# Tuning a minibinder against a DUF306 protein

The target, a DUF306 domain-containing protein from Intrasporangiaceae: MGDELSGTAWTVVELSGEPTQEPRPQVRFGEDGRVSGTTGVNRLIGTYAVDADGLLDLKGATTLMAGPEAAMRQESALLRAIGAPVPFTLSADRLELAAPDGSVGVVLVPAAGDPVLV

The starting binder, 74 residues long: QRPITFAPIEWYYDDNARFLKVVVYLDGIVFPVRVFSSSRDEDDDEEIREIIRELIEEVMEEWEEEREREEEEQ

Computed backbone of the complex, before any changes:
């Protein structure tokens, strides 16, 4: 496995070039390829791996609760971005997922000021 | 071990992402969820079922905690 994402927790601050609003999606990459978090509206649980081509490959499930329209749009944008294997760039303070056209589709930063959520 | 049964309702796509709406039965609870996967679904059936169980168990636990808080607020 040998991945750099394990043990990291992130808040989504940009989707499709637009800043997010509260409630912001959050994603935690755990041990043994587990991923968890929130879309801002719904709970997300699943697994992740980096495939042979270096792409981030996620699978999982979410609840289907309704929320405010702006939060639902953020949820939809996030799920579109992670619903297929995606190129990513990881640094100490930033995780970027590429859009299909090669631009930056999702920007994540370390979960701010809350190490308990790791 | 509690049996879990799910019935697919609806496939849909959003760009290249494929989603499945599923109705889940656990302990007499009927619970809609959304499955997303970037890979094929047949090789993943047991893993997806475990994921769904974990999700439902967390939600049921949260509902129990919320109910307890509401009782304390009365």
């Amino acid at each position: 496995m040998g991945d750099e994402l394990s043990g990291t927790a992130w808040t989504v601050v940009e989707l499709s070039g637009e800043p997010t609003q509260e409630p912001r999606p959050q994603v935690r990459f755990g041990e043994d390829g587990r991923v968890s978090g929130t879309t801002g509206v719904n709970r997300l649980i699943g697994t992740y791996a980096v495939d042979a081509d270096g792409l981030l490959d996620l699978k999982g499930a979410t609840t289907l609760m309704a929320g405010p329209e702006a939060a639902m749009r953020q949820e939809s944008a996030l799920l579109r971005a992670i619903g297929a294997p995606v190129p990513f760039t990881l640094s100490a303070d930033r995780l970027e997922l590429a859009a299909p056209d090669g631009s930056v589709g999702v920007v994540l930063v370390p979960a701010a000021g809350d190490p308990v959520l790791v | 071990q509690r049996p879990i049964t799910f019935a697919p309702i609806e496939w849909y796509y959003d760009d290249n992402a494929r989603f499945l709406k599923v109705v889940v039965y656990l302990d007499g609870i009927v619970f809609p969820v959304r499955v997303f996967s970037s890979s094929r679904d047949e090789d993943d059936d047991e893993e997806i079922r475990e994921i769904i169980r974990e999700l439902i168990e967390e939600v049921m636990e949260e509902w129990e905690e919320e109910r307890e808080r509401e009782e304390e607020e009365q």

The site combines an exposed strand edge, hydrophobic patches and several positive charges. The binder's third strand pairs with the target's backbone at Gly60 and Thr62. On one side, the binder's helix lies across target Arg43, Ile45 and Lys59. On the other, its first two strands meet the target helix carrying Leu79 and Arg80.

All structures and binding effects here are computed predictions, not measurements. Each variant is built on the current lead, initially the starting binder, and compared with it.

## The helix face and the paired strand

The first variant swaps binder Glu47 to Arg and Leu55 to Tyr, for a large predicted loss. In the lead's helix, Glu47 forms a salt bridge with target Lys59 and a hydrogen bond with Thr47, while Leu55 nestles among target Arg43, Ile45 and residues 61 to 63. The variant cannot be placed reliably, so its contacts are unknown. Charge repulsion and crowding by the tyrosine ring are both plausible causes.

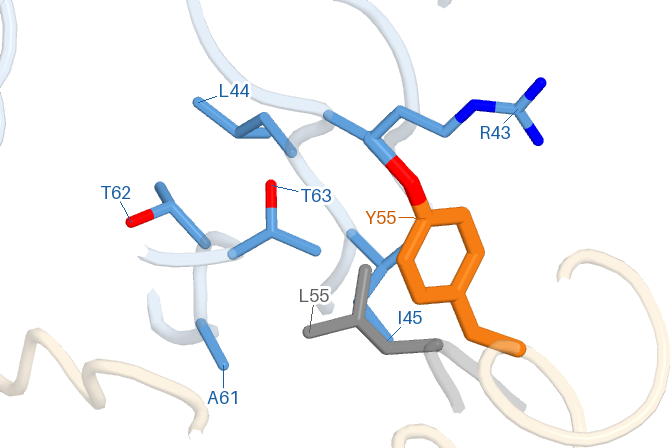
Binder Leu55 to Tyr near target Arg43, Ile45 and Thr62, with the old side chain gray, the new one orange and target residues blue. Each close-up shows one of several predicted models, with close polar atoms joined by dashes; the text goes by what most predictions agree on, which may be fewer bonds.

With Phe19 to Val and Leu55 to Ile, the binder is predicted to bind more weakly. Phe19, on the second strand, reaches target Leu79, whereas the shorter valine does not. Ile55 keeps most of leucine's neighbors but loses target Ala61, and binder Asp14 loses its salt bridge to target Arg80. Both swaps stay hydrophobic, which suggests that reach and shape matter too.

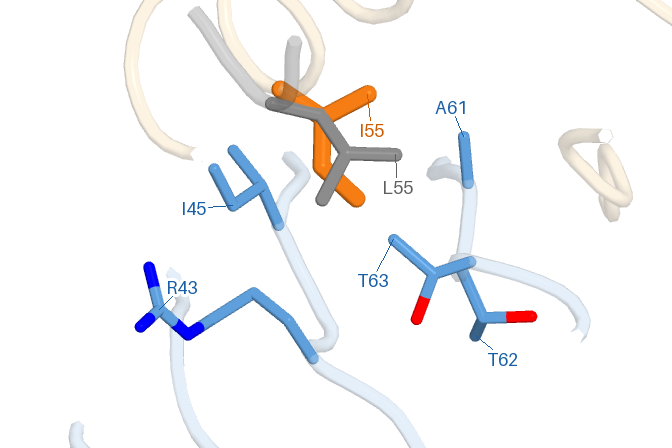
Binder Leu55 to Ile among target Arg43, Ile45, Ala61, Thr62 and Thr63.

Swapping binder Phe36 to Trp and Ile51 to Met gives a predicted loss. On the paired strand, tryptophan keeps the backbone hydrogen bond to target Gly60 but trades Leu58 and Lys59 for Leu79 and Gly83. In the helix, methionine leaves target Ile45 and Gly46 and picks up Lys59. The new contacts apparently do not make up for the original fit.

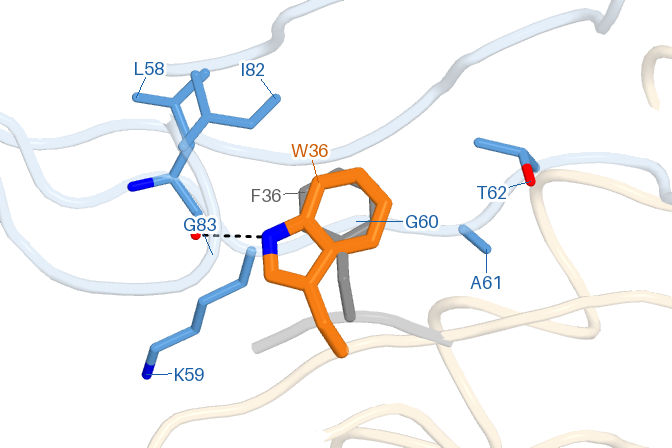
Binder Phe36 to Trp beside target Leu58, Lys59, Gly60 and Ile82.

## The binder's strands and loops

Binder Asp14 to Glu and Asp44 to Met together bring a large predicted gain. On the first strand, Glu14 retains the salt bridge to target Arg80, which binder Ala17 now also touches. In the loop, Met44 gives up a salt bridge to target Lys59 and finds no lasting partner. The longer glutamate may meet Arg80 more comfortably, but either swap could be responsible. Both carry forward into the new lead.

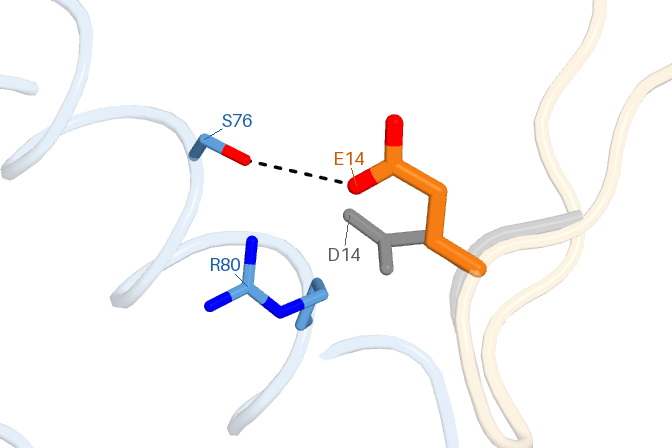
Binder Asp14 to Glu near target Ser76 and Arg80.

The next variant takes binder Met44 to Asn and Ile52 to Val, and predicted binding is much weaker. Neither residue at loop position 44 holds the target, and both at helix position 52 only graze target Ala61. The contacts do not explain this loss.

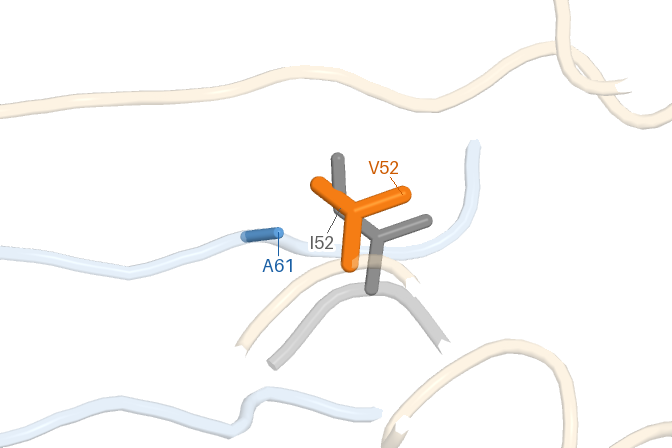
Binder Ile52 to Val beside target Ala61.

A binder carrying Phe19 to Lys and Phe36 to Tyr is predicted to bind much more weakly. Tyr36 keeps phenylalanine's contacts and adds others, including a hydrogen bond to the backbone of target Ile45. Lys19, however, loses target Leu79, and binder Glu14 and Ala17 both release target Arg80. A positive charge may suit this hydrophobic spot near an arginine poorly, though burying the tyrosine hydroxyl could also have a cost.

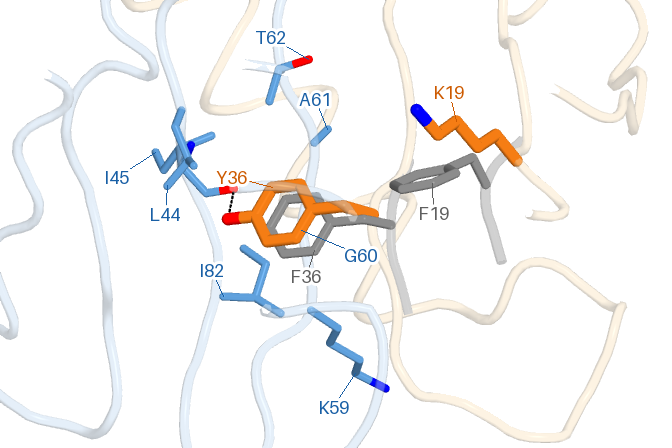
Binder Phe36 to Tyr and Phe19 to Lys, with target Leu44, Ile45, Gly60 and Ile82.

Changing binder Ser38 to Ile and Glu54 to Ala produces a predicted loss. Loop residue 38 has no stable target contact in either the current lead or the variant. Helix residue Glu54 forms a salt bridge with the target's Arg34 that alanine cannot make, so the missing charge pair is the likelier cause.

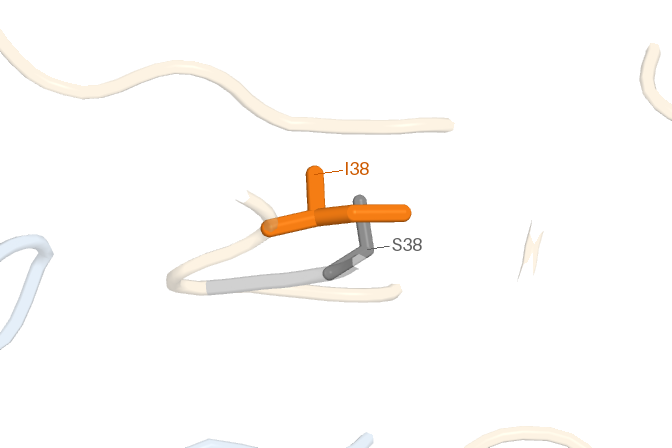
Binder Ser38 to Ile, with no target residue near enough to draw.

With binder Leu26 to Tyr and Ser37 to Gly, predicted binding is stronger. Position 26, on the second strand, makes no sustained target contact before or after, and loop position 37 only brushes target Leu58, Lys59 and Gly83 in both. The contacts offer no explanation, although glycine might ease the turn out of the paired strand. This variant becomes the current lead.

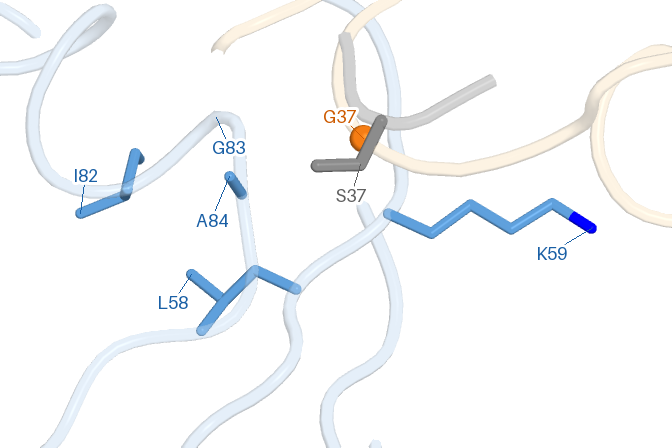
Binder Ser37 to Gly near target Leu58, Lys59 and Gly83.

## The charged rim and its hydrophobic neighbors

Binder Val33 to Glu and Glu47 to Asp give a large predicted loss. Val33, on the paired strand, lightly touches target Thr62 and Leu64, while glutamate holds neither. Asp47 keeps the salt bridge to target Lys59, but the binder shifts, and its Glu14 loses a hydrogen bond to target Ser76 that is present in the lead. A new charge on the strand, or a shorter acid reaching for the same lysine, may drive the shift.

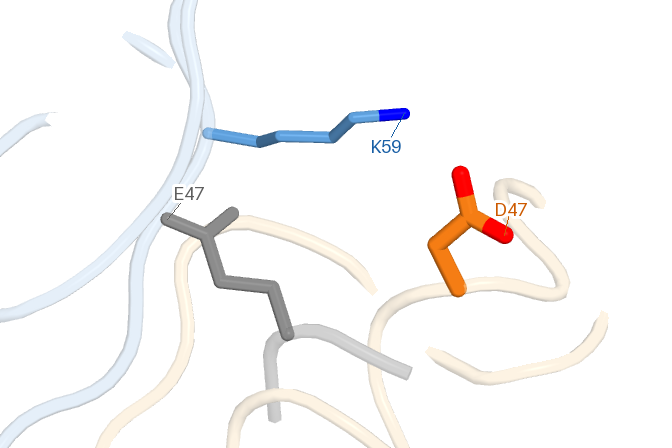
Binder Glu47 to Asp beside target Lys59, with the old binder overlaid on the new pose.

Swapping binder Glu46 to Arg and Glu58 to Val leaves predicted binding about the same, so the lead stays. Helix position 46 has no regular target partner either way. Val58 loses the salt bridge to target Arg43 but still rests against Ile45, while binder Glu47 and Glu54 gain contacts with target Thr47 and Ile45, respectively. That salt bridge seems replaceable in this setting.

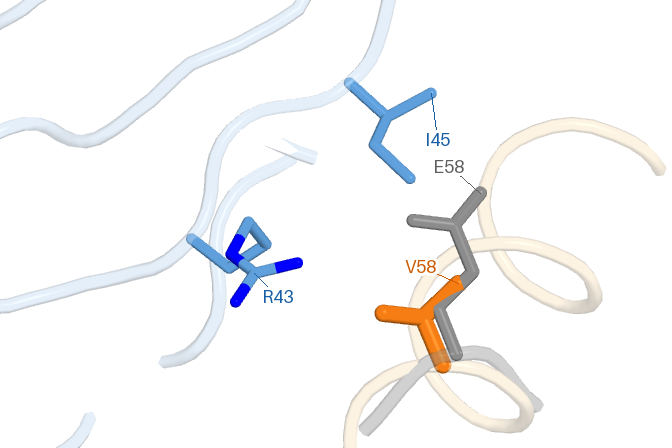
Binder Glu58 to Val beside target Arg43 and Ile45.

The variant with binder Arg18 to Pro and Glu58 to His is predicted to bind more weakly. Histidine replaces the salt bridge to target Arg43 with a hydrogen bond and, unlike valine, loses Ile45. Proline drops a faint contact with target Gly83 and, lacking a backbone NH, may disturb the second strand. Binder Asp45 also loses the salt bridge it makes to target Lys59 in the lead.

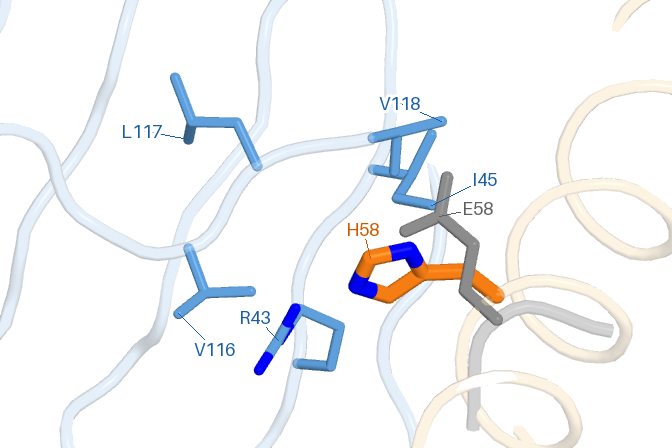
Binder Glu58 to His near target Arg43, Ile45 and Val118.

Binder Ala17 to Tyr and Pro32 to Phe result in a predicted loss. On the second strand, Tyr17 touches target Arg80 and Gly83, as alanine does. On the third, Phe32 stays against target Leu64 and adds a backbone hydrogen bond to it. Nothing in these contacts accounts for the loss, though added bulk or the removal of proline's rigidity might.

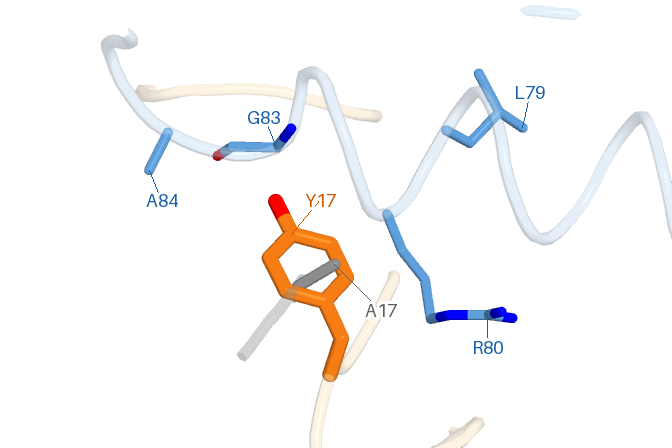
Binder Ala17 to Tyr near target Arg80 and Gly83, with the old binder overlaid on the new pose.

After swapping binder Glu14 to Ser and Ala17 to Leu, predicted binding is much weaker. Short, neutral serine loses both the salt bridge to target Arg80 and the hydrogen bond to Ser76. Leu17 keeps target Arg80 but loses Gly83. This fits a need for an acid at 14, although enlarging residue 17 may contribute too.

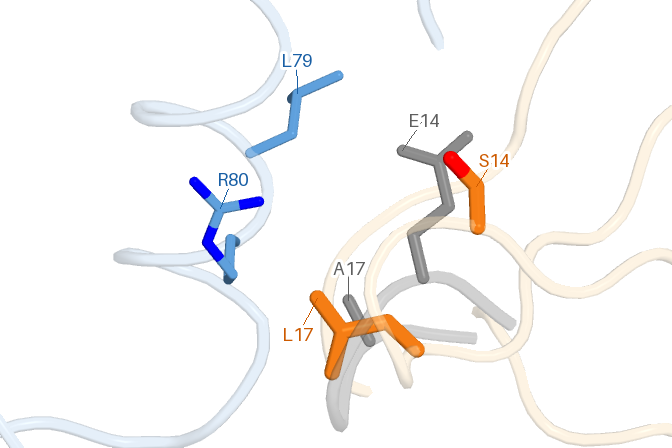
Binder Ala17 to Leu and Glu14 to Ser near target Leu79 and Arg80, with the old binder overlaid on the new pose.

Taking binder Asp45 to Asn and Glu62 to Arg leaves predicted binding essentially unchanged, and neither swap is kept. Loop residue Asn45 loses the salt bridge to target Lys59, and helix residue Arg62 puts a like charge beside target Arg43, where glutamate paired with it. These pairs may count for little because water screens them and other binder acids serve the same partners.

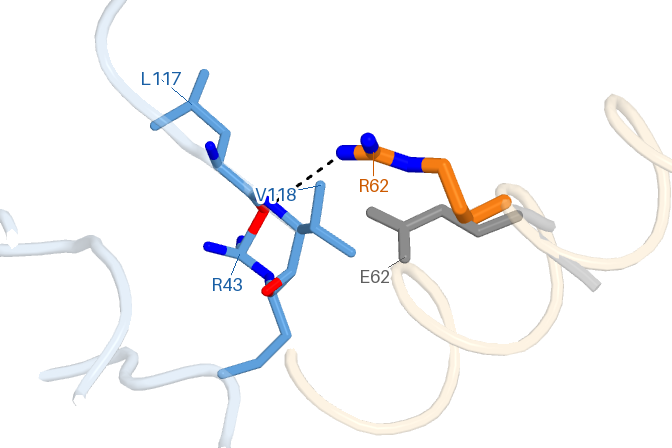
Binder Glu62 to Arg near target Arg43, Leu117 and Val118.

## Packing around target Leu79 and Ile45

Binder Phe19 to Leu with Glu58 to Tyr yields a large predicted loss. Leu19 still reaches target Leu79. Tyr58 lies against target Arg43 and bonds to the backbone of Val118, but gives up the salt bridge and the Ile45 contact. Hydrogen bonds from binder Glu14 to target Ser76, and from the binder's Arg34 side chain to target Thr62, also disappear. Removing the ring at 19 or adding one at 58 may alter how the binder sits.

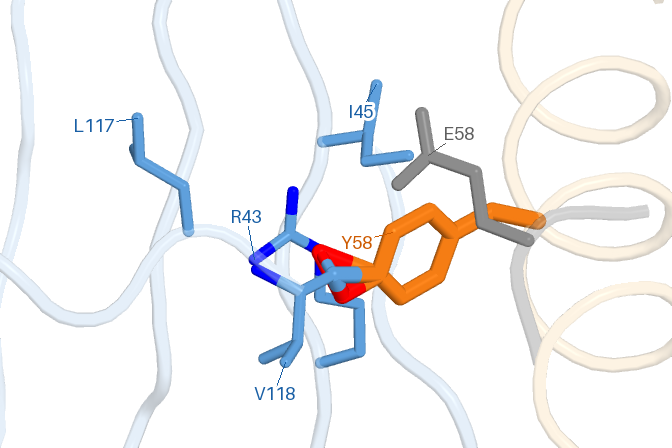
Binder Glu58 to Tyr near target Arg43, Ile45 and Val118.

With Ile52 to Leu and Leu55 to Met, the binder is predicted to bind far more weakly. Leu52 meets target Ala61 more fully, but Met55 loses target Arg43, and binder Glu58 slips off target Ile45. Even these conservative swaps seem to upset the close fit of the helix.

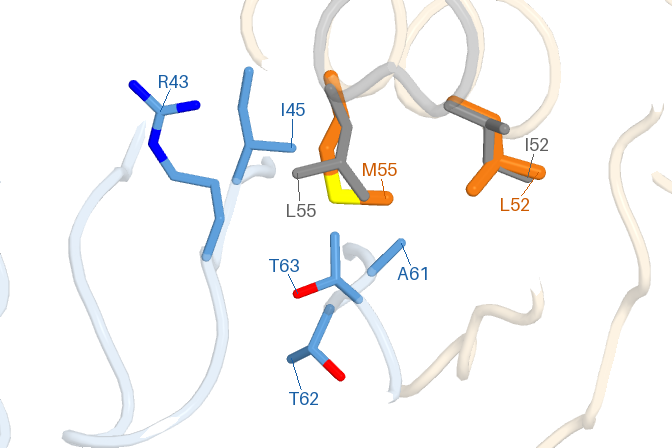
Binder Leu55 to Met and Ile52 to Leu among target Arg43, Ile45, Ala61 and Thr63.

## The whole interface

The best design carries Asp14 to Glu, Leu26 to Tyr, Ser37 to Gly and Asp44 to Met, and is predicted to bind much more tightly than the starting binder.

Its sequence: QRPITFAPIEWYYEDNARFLKVVVYYDGIVFPVRVFGSSRDEDMDEEIREIIRELIEEVMEEWEEEREREEEEQ

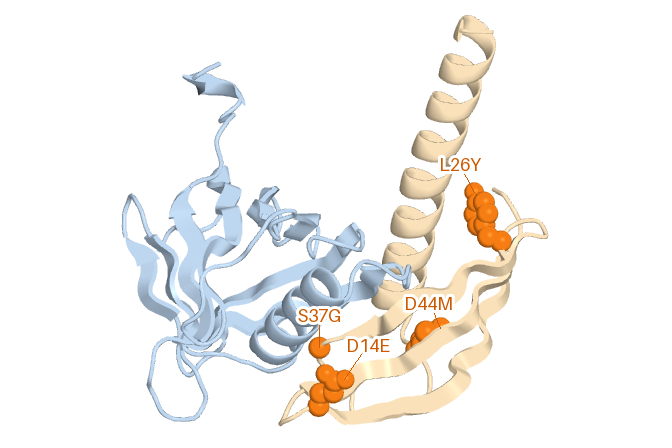
The final complex, with the target pale blue, the binder pale orange and side chains that differ from the start as orange spheres.

Because the swaps come in pairs, preferences at single positions are inferences. The predictions favor a binder whose Arg34 and Phe36 pair with the target backbone at Thr62 and Gly60, with that arginine also bridging to target Glu75. Around this strand they favor closely fitted hydrophobic side chains: binder Phe19 against target Leu79, and binder Ile51 and Leu55 over target Ile45.

At the rim, they favor glutamate at binder position 14 and a small residue at 17 facing target Arg80, plus glutamates at 47 and 54 for target Lys59 and Arg34. The binder's charges at 45, 58 and 62 appear negotiable, though 58 fares best when it still touches target Ile45. Binder Tyr26, Gly37 and Met44 accompany predicted gains despite making little direct contact.

The predictions argue against reshaping the binder's hydrophobic side chains at 19, 36, 51 and 55, adding charge at 19 or 33, enlarging 17, or placing proline at 18. An extra hydrogen bond is no guarantee of a predicted gain, so judge each new contact together with what the rest of the interface gives up.